User: The target is a WYL domain-containing protein from Bacteroidota.

Target sequence: MPFNKEASIRYMIIDSCLTDRYKPFPSIFDLMEKCEVRLGKQFSVSTIQKDIKAMKEDEELGYMAPIRYSRSEDGYYYADENYTIKKVPLNSDEIESLEFAAGIL

Starting nanobody, numbered sequentially along the chain: QVQLQESGGGLVQAGGSLRLSCAASGSTSSIDAMGWYRQAPGKLRELVAAIFNDGEPLYADSVKGRFTISRDNAKNTVYLQMNSLKAEDTAVYYCNASRDDRGIDIQYWGQGTQVTVSS

Structure prediction before any mutation:
Amino acid sequence: MPFNKEASIRYMIIDSCLTDRYKPFPSIFDLMEKCEVRLGKQFSVSTIQKDIKAMKEDEELGYMAPIRYSRSEDGYYYADENYTIKKVPLNSDEIESLEFAAGIL
Amino acid sequence: QVQLQESGGGLVQAGGSLRLSCAASGSTSSIDAMGWYRQAPGKLRELVAAIFNDGEPLYADSVKGRFTISRDNAKNTVYLQMNSLKAEDTAVYYCNASRDDRGIDIQYWGQGTQVTVSS
Repeated sequence: MPFNKEASIRYMIIDSCLTDRYKPFPSIFDLMEKCEVRLGKQFSVSTIQKDIKAMKEDEELGYMAPIRYSRSEDGYYYADENYTIKKVPLNSDEIESLEFAAGIL
Repeated sequence: QVQLQESGGGLVQAGGSLRLSCAASGSTSSIDAMGWYRQAPGKLRELVAAIFNDGEPLYADSVKGRFTISRDNAKNTVYLQMNSLKAEDTAVYYCNASRDDRGIDIQYWGQGTQVTVSS
């Protein structure tokens, strides 16, 4: 499958939201907004929902992220407080592309 | 290619109700979600409500408990029932249909229908 650079950047943005200790339990609206701010385009709810599903379940992607939804907090969280996709190896092209395109500092 | 046709907008007094409809035609079998955005003058367009193919709804906090989204799959039509309308609900409401093709975001938009809530 061809590498999807934009989706990979969205995964990193979603991960940054899920690891943010100051604003826990981001809603899907929060995730959509953050992707829009960082990438300069409005993404559909379908795209963000499928990004979350891919991070959780896509064996080829390999994150197998422990993303859960809290009904009481009305938002997403990592069931493992120490989880981040940054601990899962990416090839150097993927890392360089994500950092450059997303303006990661 | 998908075409969206909206109807049901208009002028209503605060506390009143309206029902928006959006009929989808064309290559509709690949749509993952349909929904409604709104844009008030001088503001950014915001997602109001969406409904996924499995029937699961999603609502913005500002409309929860007042708006209900539903879908008639046989007609490829989504509805937005808007109750207890407030002046802040005044906006152009746009129907949206979306799909994600292996991370590629694809969206279709209606022309918009004006909703005006008088106080």

Reply: All structures and outcomes discussed here are computed, and none comes from an experiment.

User: What does L58->W do in the binder's CDR2?

Reply: It is strongly disfavored by the calculation. L58 rests against the target's I28 and F29, and with tryptophan the model finds no reliable binding mode. The ring may be too large for this hydrophobic patch.

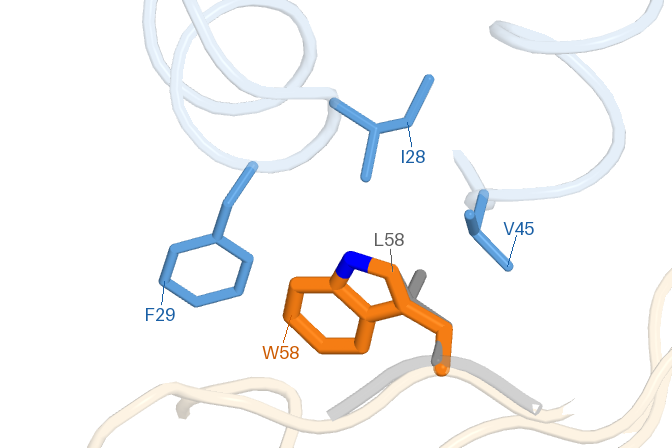
L58->W near target I28, F29 and V45, with the old side chain in gray, the new in orange and target residues in blue. These views use one predicted model apiece and draw its polar contacts as dashes; the description keeps to bonds found in a majority of the models.

User: What about I104->T/Q107->H in CDR3?

Reply: This mutant scores far below the parent, which is still the starting design. I104 only grazes the target's N4, while Q107 hydrogen bonds to the backbone of target Q42 and lies against S44. The mutant's placement is uncertain, and neither mutation can be blamed individually.

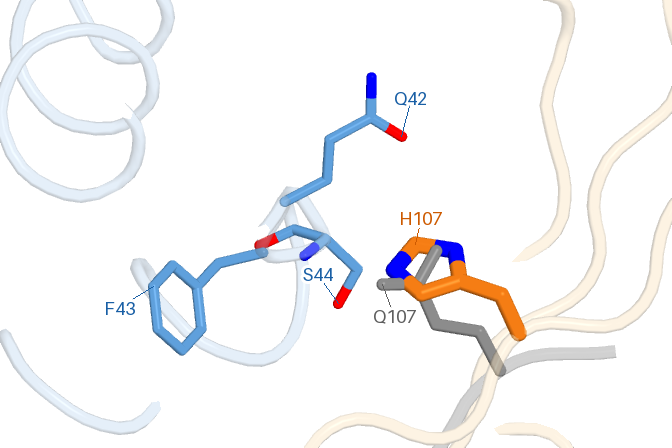
Q107->H beside target Q42, F43 and S44.

User: And D32->Y in CDR1?

Reply: It is predicted to bind much worse. D32 forms a salt bridge with the target's K50, which a neutral tyrosine cannot do. No dependable complex emerges, so whether charge or bulk is responsible stays open.

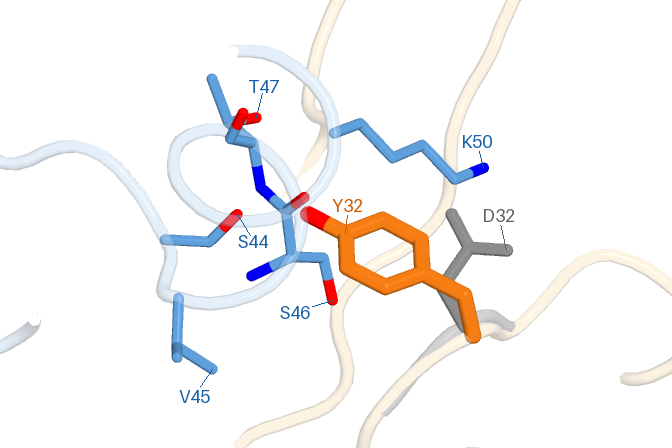
D32->Y laid onto the parent's pose, with target S44, V45, S46, T47 and K50.

User: How does F52->W in CDR2 fare?

Reply: The calculation favors it, and it becomes the parent. F52 contacts the target's V45 and Q49, and tryptophan keeps both while reaching S46. Elsewhere, binder A50 meets target V45, and binder S98 and D100 gain contacts with S46. The broader ring probably covers this helix more fully.

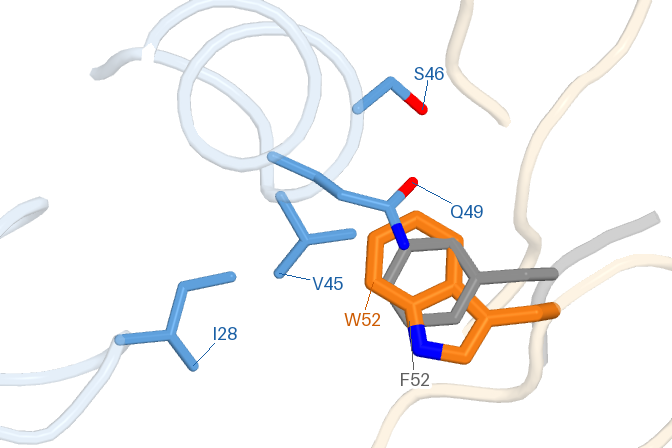
F52->W with target I28, V45, S46 and Q49.

User: What happens with Y59->N, also in CDR2?

Reply: It scores about level with the parent, which stays. Either side chain only brushes the target's F29. Binder L58 loses a contact with target V45, and binder G103 a backbone hydrogen bond to N4, at no evident cost.

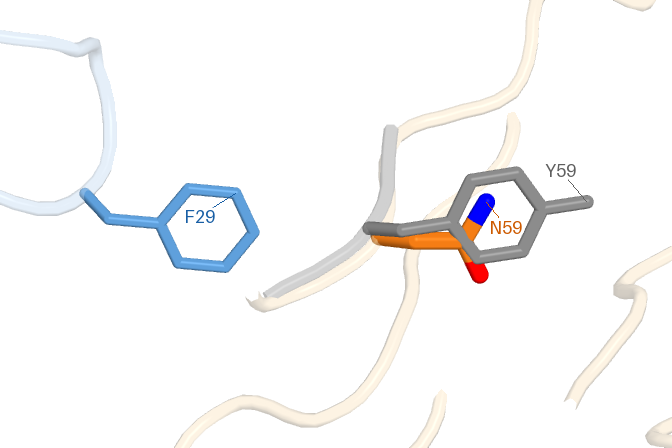
Y59->N near target F29.

User: What about A33->T/D100->I, in CDR1 and CDR3?

Reply: The pair is computed to be highly unfavorable. A33 has only slight contact with the target's V45 and S46. D100 sits against target S46, T47 and K50, hydrogen bonding to T47 and, through backbone, to K50. Isoleucine lacks a polar side chain, but the mutant has no trustworthy pose and the two effects cannot be separated.

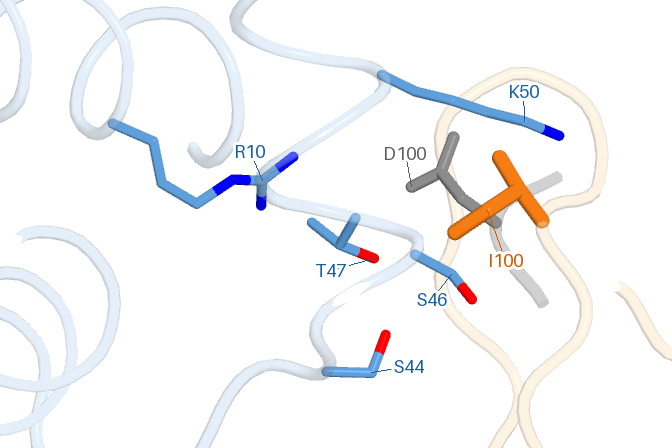
D100->I laid onto the parent's pose, with target R10, S44, S46, T47 and K50.

User: And D100->K alone?

Reply: It is predicted to destabilize the complex severely, and no clear docking remains. Lysine replaces the carboxylate that bonds to the target's T47 with a positive charge near target K50 and R10. That surface likely prefers an acid.

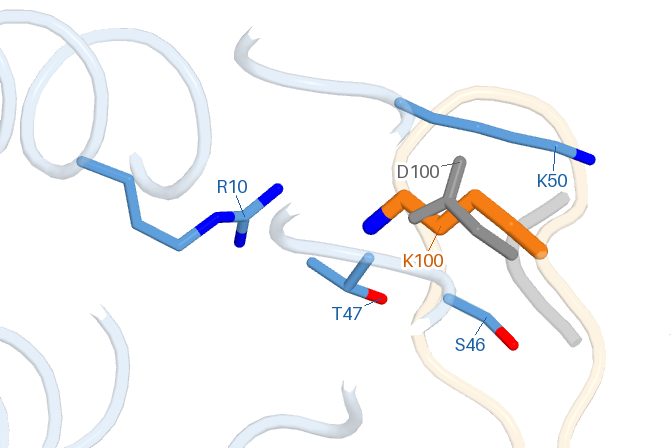
D100->K laid onto the parent's pose, with target R10, S46, T47 and K50.

User: What does D54->S do in CDR2?

Reply: The calculation is essentially indifferent, so the parent is kept. Neither aspartate nor serine makes a lasting contact with the target.

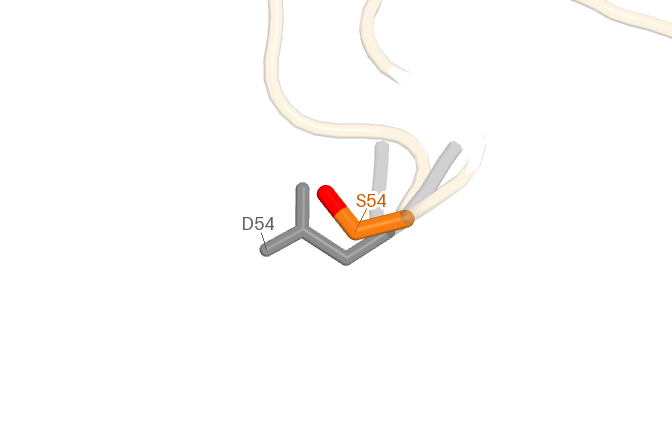
D54->S, with no target residue close enough to draw.

User: How about S98->N/R99->Y in CDR3?

Reply: This mutant is predicted to bind better and takes over as parent. S98 already hydrogen bonds to the target's S46. N98 bonds to both the side chain and backbone of S46 and also touches S44, as suits an amide that can donate and accept. R99 skims target S46 and T47, Y99 only S46, and binder D32 loses contact with S46. The contacts point toward N98, but the credit belongs to the pair.

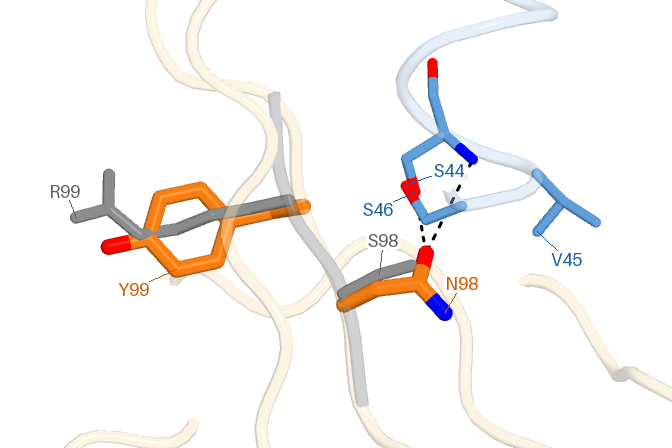
S98->N/R99->Y with target S44, V45 and S46.

User: What is the result of L58->S/D100->T?

Reply: It scores far below the parent. S58 keeps the target's F29 but loses I28. T100 gives up the negative charge, though it hydrogen bonds to target S46, T47 and K50. Binder D32 gains a bond to target S46 while N98 loses one, and binder Y37 replaces R45 in bonding to target Q42. Either mutation could account for the drop.

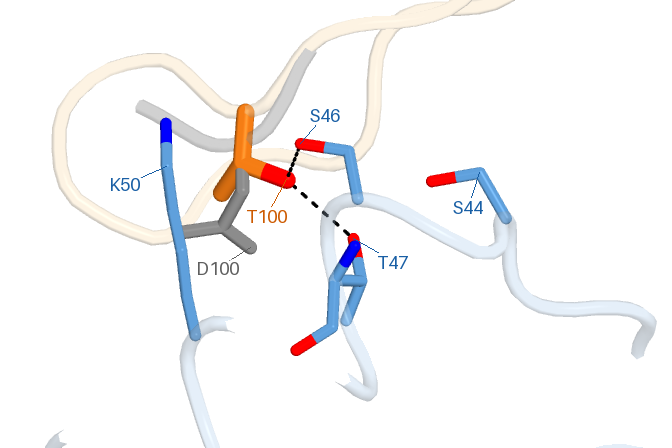
D100->T with target S44, S46, T47 and K50.

User: And G103->N in CDR3?

Reply: It is predicted to stabilize the complex and is carried forward. Glycine makes a backbone hydrogen bond to the target's N4, whereas asparagine nestles against that residue. Binder Y37 and Q107 gain hydrogen bonds to target Q42 as binder R45 loses its own. The added contacts may explain the gain. The salt bridge from binder D32 to target K50 also disappears, so it seems dispensable here.

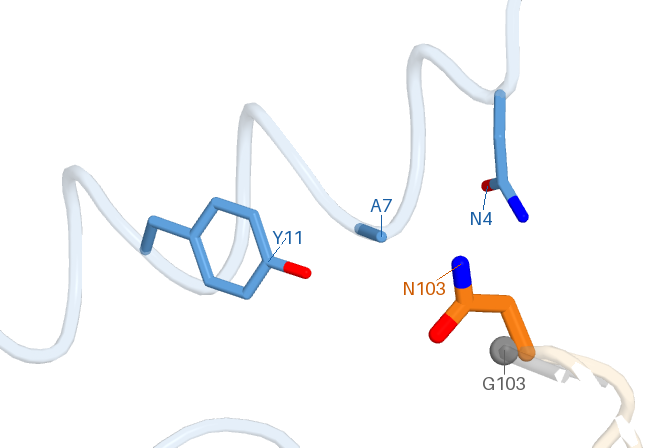
G103->N with target N4, A7 and Y11.

User: What does N98->K do?

Reply: The calculation strongly disfavors it. N98 touches the target's S44 and makes several hydrogen bonds with S46, while the lysine mutant cannot be placed with confidence. A long, charged side chain probably fits poorly where the shorter, neutral serine and asparagine are accommodated.

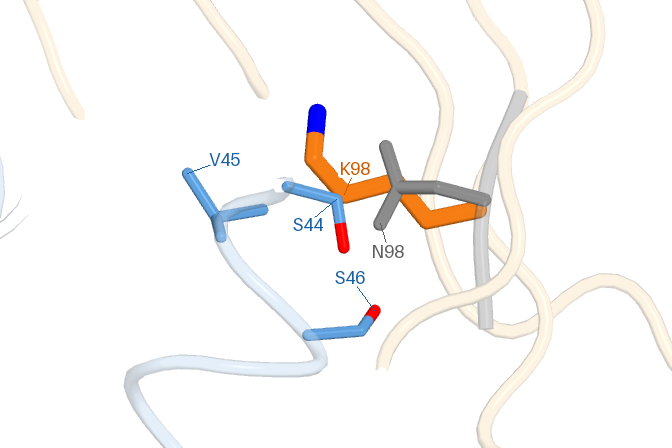
N98->K laid onto the parent's pose, with target S44, V45 and S46.

User: What about D100->T by itself?

Reply: It is predicted to bind far worse. D100 hydrogen bonds to the target's T47 and lies against T47 and K50. Threonine still bonds to T47 and adds bonds to S46 and K50, so the contacts do not explain the loss. Every replacement tried here removes the negative charge, which suggests that charge matters more than extra hydrogen bonds.

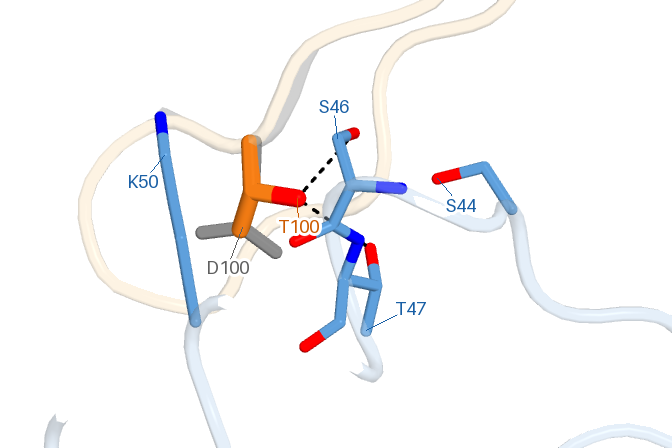
D100->T beside target S44, S46, T47 and K50.

User: How does L58->Y fare?

Reply: It is computed to be very unfavorable. Leucine's fit against the target's I28 and F29 gives way to an unresolved binding mode. As with tryptophan, an aromatic ring seems to be the wrong shape for this spot.

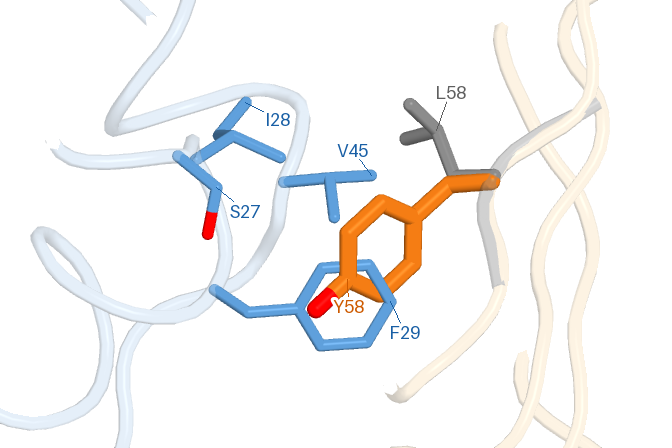
L58->Y laid onto the parent's pose, with target S27, I28, F29 and V45.

User: And A50->E in CDR2?

Reply: This mutant falls far below the parent in score and has no well-defined pose. A50 lightly touches the target's V45. Glutamate would presumably crowd that space and bury a charge beside a nonpolar residue.

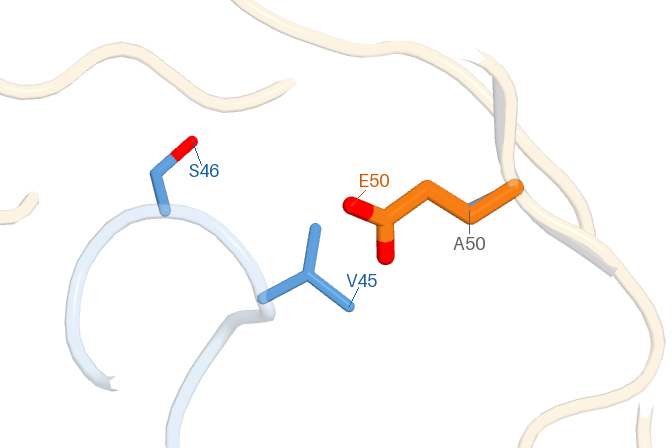
A50->E laid onto the parent's pose, with target V45 and S46.

User: What does L58->I do?

Reply: It is disfavored, though less sharply than the aromatic replacements. Isoleucine keeps the contact with the target's F29 but loses I28. It matches leucine in size and branches closer to the backbone, so shape appears to matter as well as hydrophobicity.

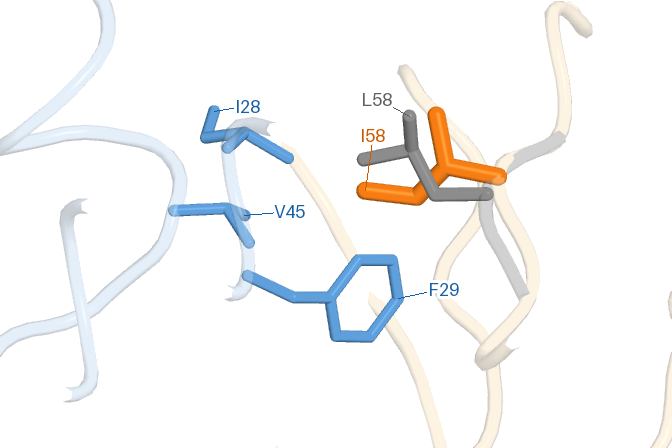
L58->I with target I28, F29 and V45.

User: Which design is best overall?

Reply: The one carrying F52->W/S98->N/R99->Y/G103->N. It scores far above the starting design, and its interface is predicted with confidence.

Its sequence is: QVQLQESGGGLVQAGGSLRLSCAASGSTSSIDAMGWYRQAPGKLRELVAAIWNDGEPLYADSVKGRFTISRDNAKNTVYLQMNSLKAEDTAVYYCNANYDDRNIDIQYWGQGTQVTVSS

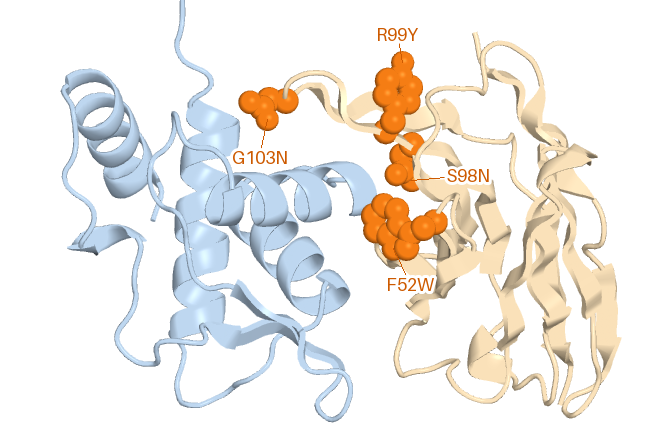
The final complex, with the target in pale blue, the binder in pale orange and side chains that differ from the start as orange spheres.

User: What does this target want from a binder?

Reply: The predictions favor close hydrophobic fit in one area and polar contacts in the next. Binder L58 spans target I28 and F29, supported by binder L47 on F29 and M32 and by A60 on F29. A large aromatic, W52, covers target V45, S46 and Q49, with a small alanine nearby at binder position 50.

In CDR3, they favor a compact, neutral hydrogen bonder at 98 for target S46, aspartate at 100 beside target T47 and K50, and asparagine at 103 against target N4. Binder D105 bonds to target S44 and T47, and binder Y37 and Q107 to Q42. Salt bridges join binder E56 to target R71 and binder K64 to target D74, though neither is tested by mutation.

Binder positions 54 and 59 tolerate the mutations tried. The calculations argue against aromatics or isoleucine at 58, tyrosine at 32, glutamate at 50, lysine at 98, and giving up the negative charge at 100.